# Tuning an antibody Fv against a glutaredoxin family protein

The target was a glutaredoxin family protein, possibly just one domain of it, from a Solirubrobacterales bacterium. The binding site ran along exposed strands and took in the helices and loops on either side. All structures and binding effects described here were predicted by computer, and none was measured.

Target sequence: MRITFLSRPGCHLCDVALDELNSHLKARYAEPGGLRPKDVALDVVNIELDDRLHRRYLERIPVILVDGEEVSDLAFDAERLDAAITLGSEGEG

Starting Fv: VH: EVQLVESGAEVKKPGASVKVSCKASGYTFTSSDLTWVRQAPGQGLEWMGWILVRSGDTNYAQRLQGRVTMTTDTSTSTAYMELRSLRSDDTAVYYCARVPSFDPSDSDDDRYPWGQGTLVTVSS VL: DIQMTQSPSSLSASVGDRVTITCRASQSIQGALNWYQQKPGKAPKLLISAAFFLQSGVPSRFSGSGSGTDFTLTISSLQPDDFATYYCQQLFYKSLTFGQGTKLEIK

Here is the predicted structure of the unmutated complex.
């Protein structure tokens, strides 16, 4: 499963949301039967590297996606992220 | 299995060109992008450039601008790196490596191997 | 181009030691940092992506931390197999810059 965090340089909302995402994922590793590092890849992506991404997401960042499906924009949403992680893990087996 | 297999070692004279191939297998070639990295003997890793496989867009290291061309052939799942006007300090191992596409809708897995490396020796 | 500075350039340590390698970016890269291990004559191997996500098959004694400009790779209990050169790489800016490398020698 792949989590994508869409960001750009100088985005204060992105700094806040990334700290929340990282803290949440680390906490899920500590739980019995919880998330394992090998089960998840995280990509932090600067949307300025691709003109299509920049045009689509500039006014909506930060955006969090799980396996290409948007989970949240503008702010971190732990419940939506956890729901997407659970669904993706069951589908992969 | 996700694999990148590079072409064989080459010996070149100064002023010549070299074209290294990188054949991808075990994944959808357009679902990710490629970077090229070289390593001179006893030296660190030097990023050379990347190519966005789906669009063909490239970005090259400033030191190599004008001497390097990166391309792909999606029909054969193969990437190419050509370095022109070779000098003795271009002697290095040349690696291709898979990187996630910047567009998250393109990704199909989380495996990003490196090629085995291609030794290019430039000597008179 | 963004500069990536690793410290130390080299170190020697004993089996069982805790080893820390640092990587500093000249501008914030948020969390877009990879750590690689390279043994002589072999291609680099990705150990950690996004500053702290361990890759499959990487021993749990490896860990990563940091965000923004300051990043750390830690080996909690050094093993003989950990003799290698380690590189960081930023993936936030177009020029996907590597650090200079840290050579780890085992006594």
């Amino acid at each position: 499963m792949r989590i994508t965090f869409l960001s750009r340089p100088g985005c204060h909302l992105c700094d806040v949301a990334l700290d929340e995402l990282n803290s949440h994922l680390k906490a899920r590793y500590a739980e019995p039967g919880g998330l394992r590092p090998k089960d998840v890849a995280l990509d932090v992506v600067n949307i300025e590297l691709d003109d299509r991404l920049h045009r689509r997401y500039l006014e909506r960042i930060p955006v969090i996606l799980v396996d290409g499906e948007e989970v949240s924009d503008l702010a971190f949403d732990a419940e939506r992220l956890d729901a997407a992680i659970t669904l993706g893990s069951e589908g992969e087996g | 299995e996700v694999q990148l297999v590079e072409s064989g070692a080459e010996v070149k004279k100064p002023g010549a060109s070299v074209k290294v191939s990188c054949k991808a297998s075990g994944y959808t070639f357009t679902s990710s992008d490629l970077t090229w990295v070289r390593q001179a003997p006893g030296q660190g890793l030097e990023w050379m450039g990347w190519i966005l496989v789906r669009s063909g867009d490239t970005n090259y290291a400033q030191r190599l601008q004008g001497r390097v061309t990166m391309t792909t052939d999606t029909s054969t799942s193969t990437a190419y790196m050509e370095l022109r006007s070779l000098r003795s300090d271009d002697t290095a191992v040349y690696y291709c490596a898979r990187v996630p596409s910047f567009d998250p809708s393109d990704s199909d897995d989380d495996r990003y191997p490196w090629g085995q490396g291609t030794l290019v020796t430039v000597s008179s | 181009d963004i500069q990536m500075t690793q410290s130390p350039s080299s170190l020697s340590a004993s089996v069982g030691d805790r080893v820390t390698i640092t990587c500093r970016a000249s501008q914030s890269i948020q969390g877009a940092l990879n750590w690689y291990q390279q043994k002589p004559g072999k291609a680099p191997k990705l150990l950690i992506s996004a500053a702290f996500f361990l890759q499959s098959g990487v021993p749990s004694r490896f860990s990563g931390s940091g965000s923004g400009t300051d990043f750390t790779l830690t080996i909690s209990s050094l093993q003989p197999d950990d003799f290698a050169t380690y590189y960081c790489q930023q993936l936030f800016y177009k020029s996907l810059t590597f650090g200079q490398g840290t050579k780890l020698e085992i006594k």

Binder residues carry H: or L: for the heavy or light chain, and target residues have no prefix. Numbering is sequential along each chain and follows no antibody scheme.

## Around the strands and flanking helices

Step 1 was H:F102→W in CDR-H3, where the phenylalanine lay against V45 and L49. The prediction hardly moved. Tryptophan kept both contacts and reached L53, so this hydrophobic patch seemed to accept a larger ring without rewarding it. The starting Fv remained the working design.

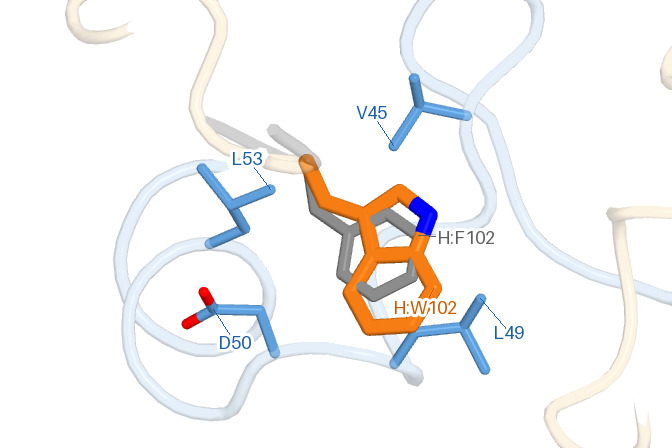
H:F102→W beside V45, L49, D50 and L53, with the old side chain gray, the new one orange and target residues blue. Here and below, any dashes link polar atoms that lie close in one sampled model; the text goes by what most predictions agree on, which may be fewer bonds.

Step 2, L:S56→G, removed a CDR-L2 serine that only grazed K38. By the model, binding was about as likely as before. Glycine was just as marginal a neighbor, suggesting that the hydroxyl had contributed little, and the swap was not kept.

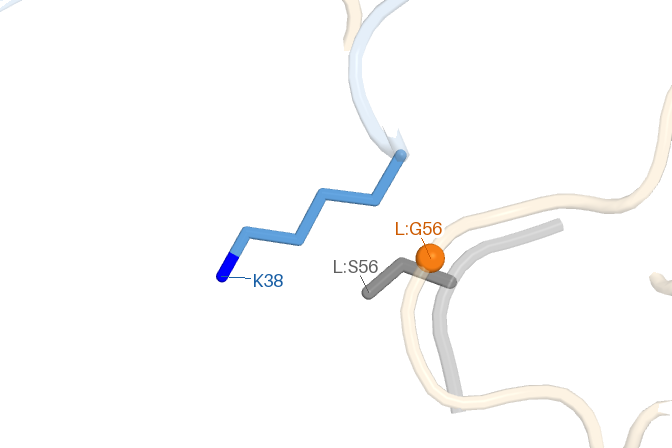
L:S56→G near K38.

In step 3, L:A32→V enlarged a CDR-L1 alanine resting on V44. This design came out behind in the prediction. Valine still met V44, but L:Q30 lost its hydrogen bond to the R8 backbone, L:A50 left L42 and L:F52 left N22. Some heavy-chain packing appeared, while H:D57 moved near the like-charged D51. The branched side chain probably shifted how the Fv sat.

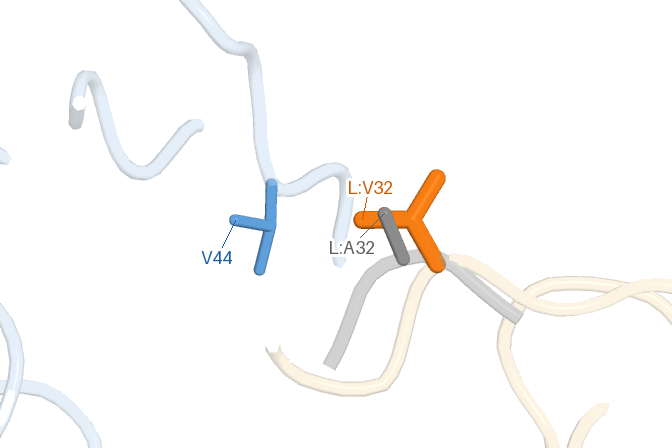
L:A32→V against V44.

Step 4 tried H:W50→R in CDR-H2, where tryptophan merely brushed L49. The two designs were level in silico. Arginine also brushed L49 and found no charged partner, as might be expected of a peripheral position. Tryptophan stayed.

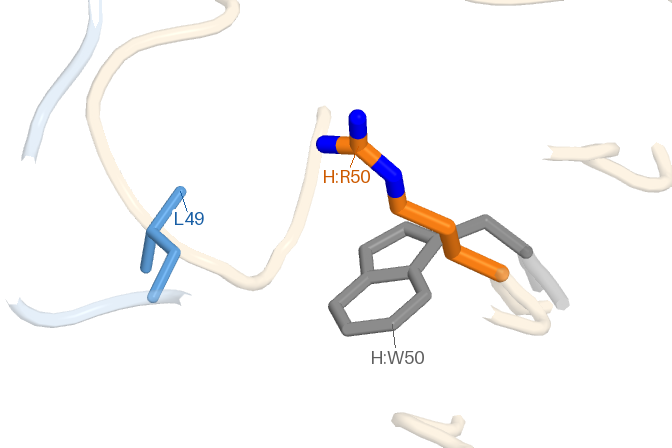
H:W50→R near L49.

## The light-chain loops

Step 5, L:Y93→S, replaced a CDR-L3 tyrosine lying against P9. The result was much less likely to bind, by the model. Serine lost P9 and made only glancing contact with L49, and neighboring L:F92 came away from S7. Aromatic faces pack well on proline rings, and this pairing may also have steadied the loop.

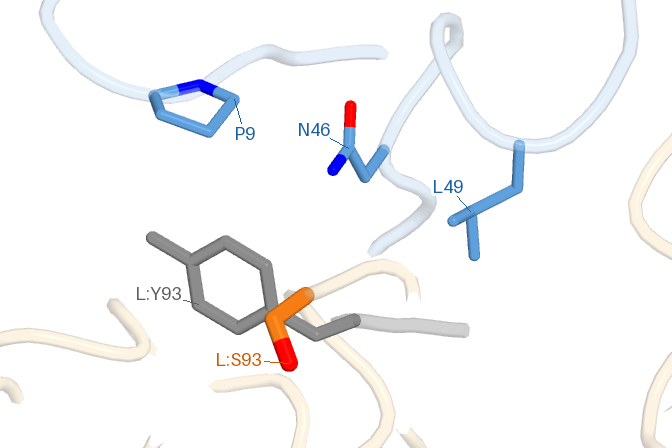
L:Y93→S with P9, N46 and L49.

Step 6 was L:F53→D, at a CDR-L2 ring nestled among L25, Y29, V40 and L42. It underperformed in silico. Aspartate touched only A41, and L:A50 and L:F52 lost their packing too, although L:Q30 gained a hydrogen bond to D15. A short, charged side chain was probably poor cover for this greasy surface.

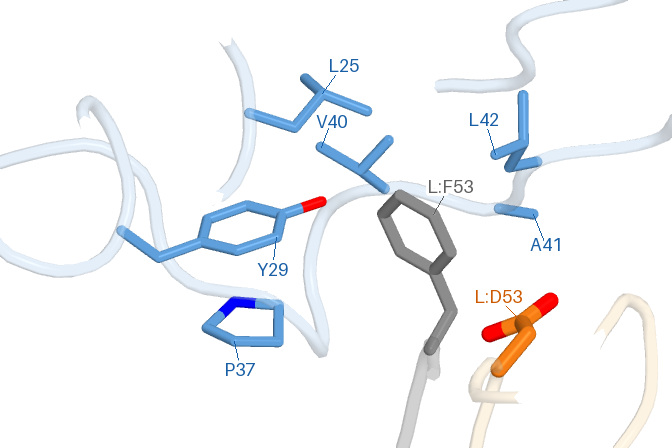
L:F53→D with L25, Y29, V40, A41 and L42.

In step 7, L:G31→Q added a side chain in CDR-L1, where glycine had scarcely reached L18 and V44. The variant came out ahead in the prediction and became the working design. Glutamine lay along L18 and hydrogen-bonded to N22, plausibly pairing its methylenes with the leucine and its amide with the asparagine. L:F53 gained A41 but left Y29, while L:A32 left V44 and L:F52 left K26, so those lost contacts appeared dispensable.

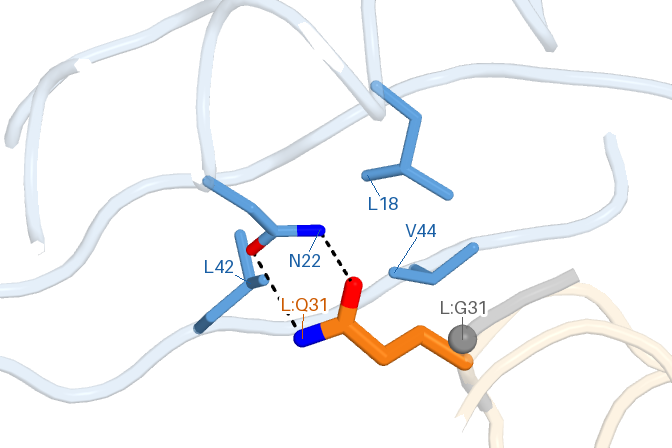
L:G31→Q with L18, N22, L42 and V44.

Step 8 changed the adjacent residue with L:Q30→R. That glutamine hydrogen-bonded to S7 and the R8 backbone. In silico, the swap underperformed by a wide margin. Arginine bonded to the backbones of R8 and C11, formed a salt bridge with D15 and packed on L18. However, the S7 bond disappeared, H:P104 left L65 and L:F53 left A41. The longer side chain may have disturbed the wider fit, and an exposed salt bridge often barely repays the cost of shedding water.

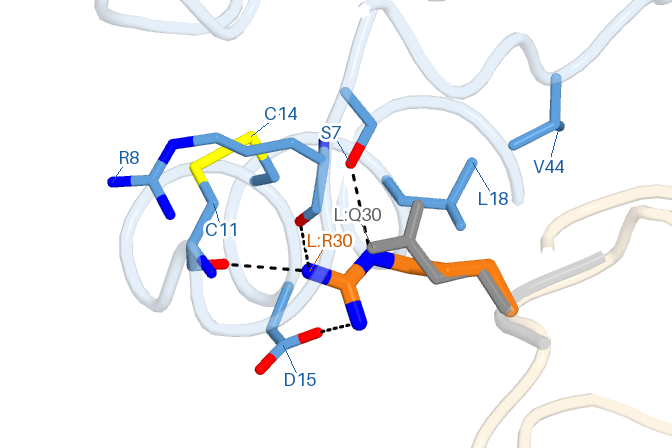
L:Q30→R with S7, R8, C11, D15 and L18.

Step 9, L:A50→Y, put a ring where a CDR-L2 alanine met L42. The model rated this design less likely to bind. Tyrosine spread across L42, D43 and V44, and both L:Q30 and L:Q31 reached V44, while H:F102 lost a contact with D50. The added packing did not explain the decline, though crowding against the strand was one possibility.

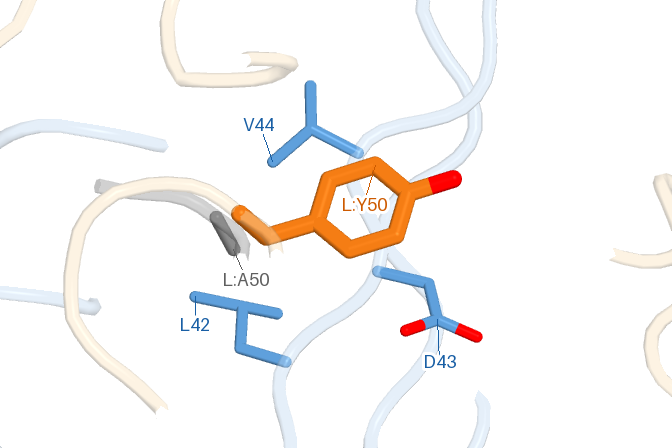
L:A50→Y along L42, D43 and V44.

Step 10 was L:F92→W in CDR-L3. Phenylalanine packed against R8, P9 and N46, and its backbone hydrogen-bonded to N46. The prediction put the variant behind. Tryptophan retained all of this and added S7, but L:Y93 lost P9 and L:Q30 traded its R8 backbone bond for contacts with D15 and L18. Despite a new bond from L:S49 to the L42 backbone, the bigger ring apparently displaced useful neighbors.

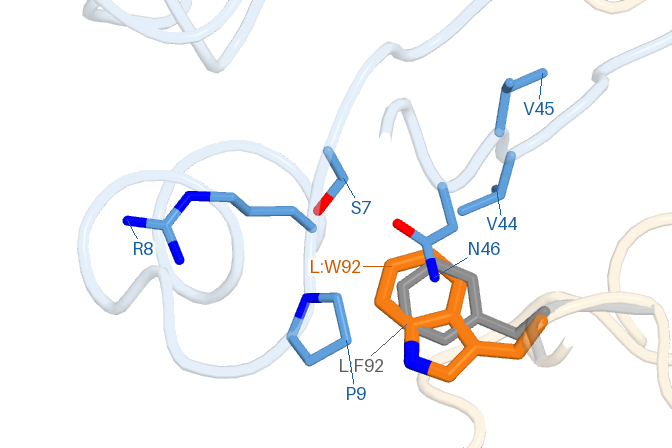
L:F92→W with S7, R8, P9 and N46.

Step 11 tested L:F92→Y at the same phenylalanine, still seated on R8, P9 and N46. This one came out far behind in the prediction. Tyrosine kept those contacts, added V44 and hydrogen-bonded to S7 and the R8 backbone. L:Q30 again lost R8 and turned toward D15 and L18, so the hydroxyl may have competed for its partner. Both replacements suggested a snug site shared with L:Q30, where new bonds could come at the expense of existing ones.

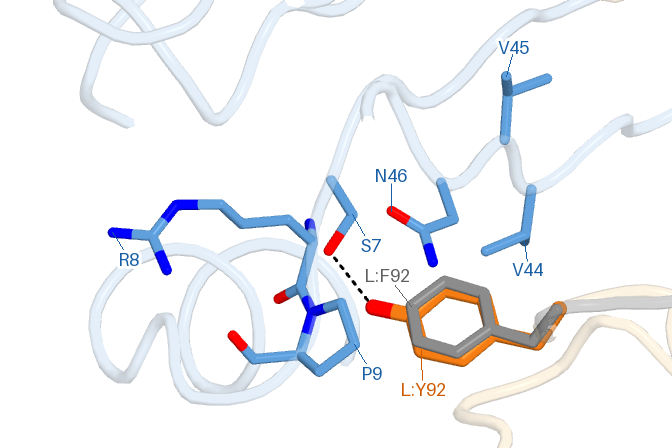
L:F92→Y with S7, R8, P9, V44 and N46.

## CDR-H3 and CDR-L1

Step 12 repeated H:F102→W, now alongside L:Q31, with the phenylalanine touching V45, L49 and D50. It neither outperformed nor underperformed in silico. Tryptophan held V45 and L49 but not D50. Either ring seemed adequate for those two hydrophobic residues, and phenylalanine was retained.

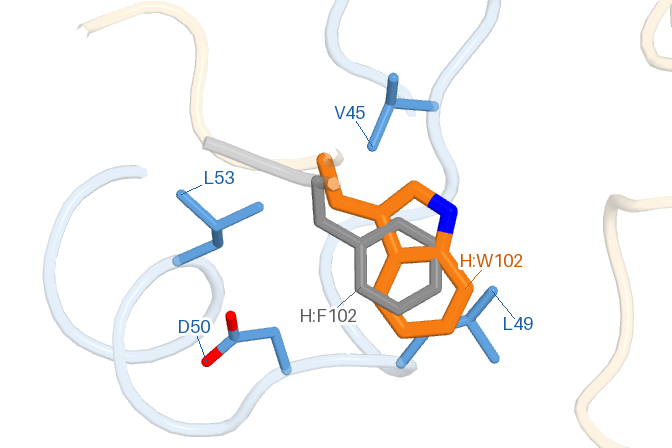
H:F102→W with V45, L49, D50 and L53.

In step 13, L:Q31→N shortened the side chain that packed on L18 and bonded to N22. By the model, binding became less likely. Asparagine preserved both interactions and added V44, and the gains elsewhere included a salt bridge between H:D103 and R52. The contacts offered no clear explanation. Perhaps glutamine reached the helix with less strain, where glycine could not reach and asparagine had to stretch.

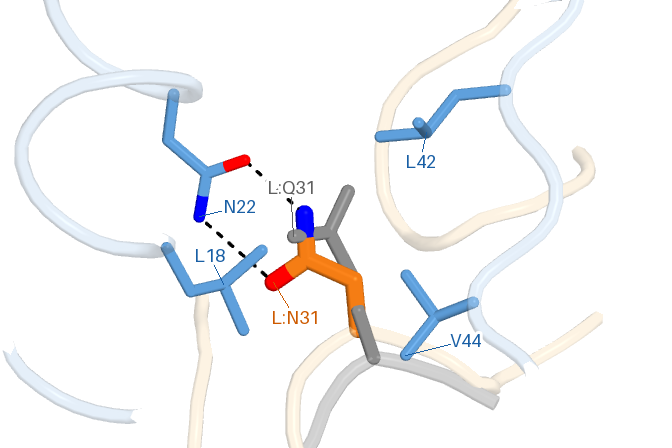
L:Q31→N with L18, N22, L42 and V44.

## The heavy-chain loops and adjoining CDR-L3

Step 14, H:D33→I, replaced a CDR-H1 aspartate that had no consistent contact with the target. It outperformed the working design in silico and took its place. Isoleucine had no consistent contact either, and the only change was that L:F53 left A41. Any benefit was presumably indirect, perhaps from better packing among the antibody loops or from removing a negative charge facing an acidic target.

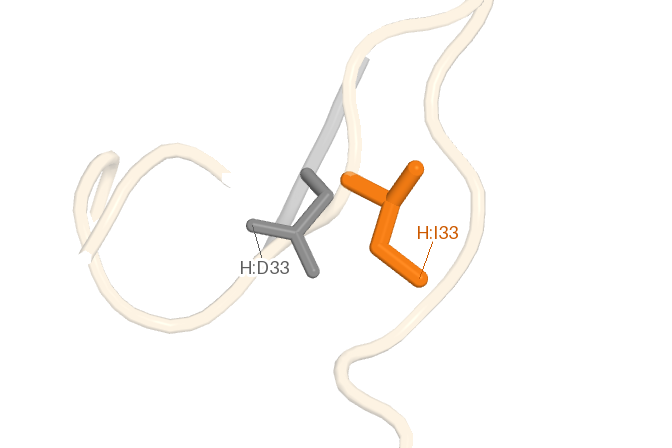
H:D33→I, with no target residue close enough to be drawn.

Step 15 was H:P100→I in CDR-H3. This proline had originally touched D43 but by now made no stable contact. The prediction was essentially a tie. Isoleucine reached D43, H:L52 met D50 and H:R54 packed on R52, but L:K94 left L49 and H:R98 approached the like-charged R2. The gains and losses may have canceled, and proline stayed.

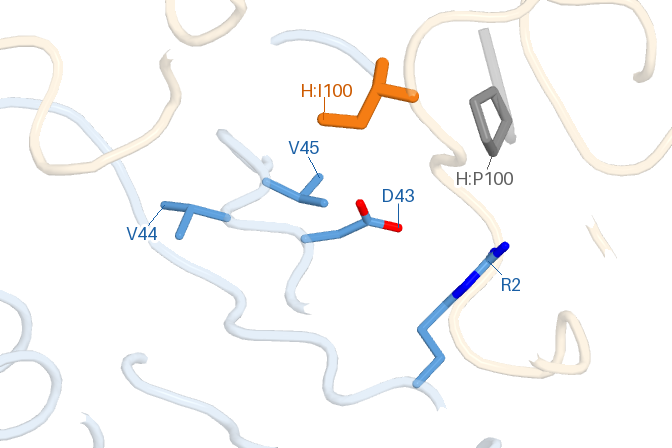
H:P100→I with R2, D43, V44 and V45.

Step 16, H:W50→F, returned to the tryptophan at the fringe of L49. The design was about equally likely to bind, by the model, and was not adopted. Phenylalanine made no lasting contact, H:L52 replaced H:F102 against D50, and L:Q31 gained V44. Together with the arginine result, this suggested that the interface asked little of this position.

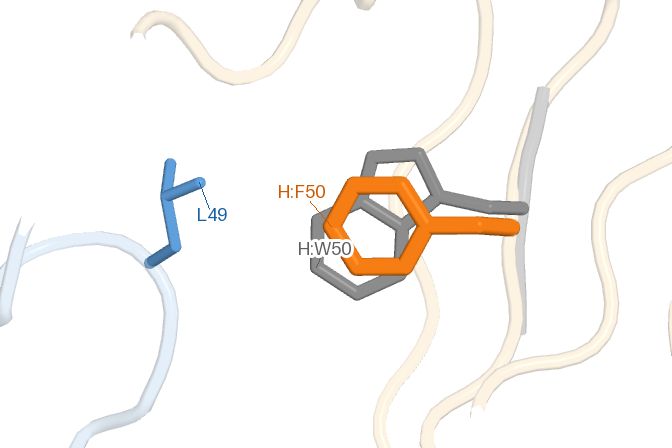
H:W50→F near L49.

Step 17 made the swap L:L91→F, at a CDR-L3 leucine only just in reach of L49. It fell behind in the prediction. The ring engaged L49 no better, and L:F53 regained A41. Target contacts did not account for the result, but the extra bulk might have strained packing within the Fv.

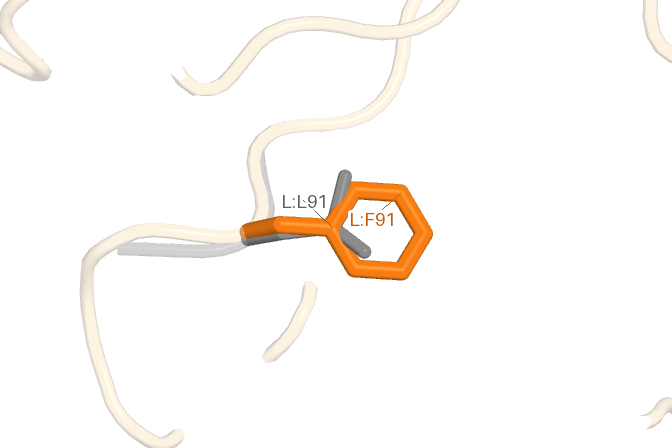
L:L91→F, with no target residue near enough to appear.

## The resulting interface

The best design overall was L:G31→Q/H:D33→I. It was far more likely to bind than the starting Fv, by the model, and its interface was predicted with confidence.

Final Fv: VH: EVQLVESGAEVKKPGASVKVSCKASGYTFTSSILTWVRQAPGQGLEWMGWILVRSGDTNYAQRLQGRVTMTTDTSTSTAYMELRSLRSDDTAVYYCARVPSFDPSDSDDDRYPWGQGTLVTVSS VL: DIQMTQSPSSLSASVGDRVTITCRASQSIQQALNWYQQKPGKAPKLLISAAFFLQSGVPSRFSGSGSGTDFTLTISSLQPDDFATYYCQQLFYKSLTFGQGTKLEIK

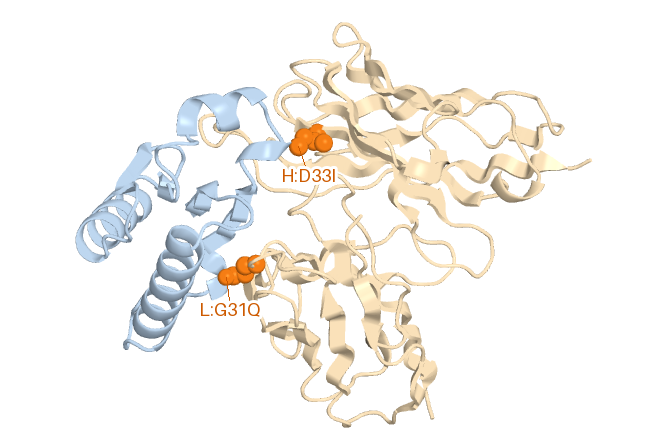
The whole final complex, with the target pale blue, the binder pale orange and the side chains that differ from the start as orange spheres.

The predictions favored a closely fitted light chain. Around S7, R8, P9 and N46, that meant glutamine at L:30 for hydrogen bonding, phenylalanine at L:92 and an aromatic ring at L:93 against the proline. The L18 and N22 helix preferred an amide with glutamine's reach at L:31. L:F53 supplied hydrophobic cover for V40 and L42, while alanine was preferred to the larger residues tried at L:32 and L:50.

On the heavy chain, either phenylalanine or tryptophan at H:102 suited V45 and L49, and isoleucine was favored over aspartate at H:33 without touching the target. H:P104 sat on T4, L6 and L65 but was never varied. Also untested was any relief of the like-charge pairs, H:R54 with R52 and H:D57 with D51.

The predictions argued against arginine at L:30, a hydroxyl or larger ring at L:92, serine at L:93, aspartate at L:53 and added bulk at L:32, L:50 or L:91. Several of those swaps made new contacts and still fell behind, so what the model seemed to favor was filling a gap while leaving the bonds around S7 and R8 and the packing on P9 intact.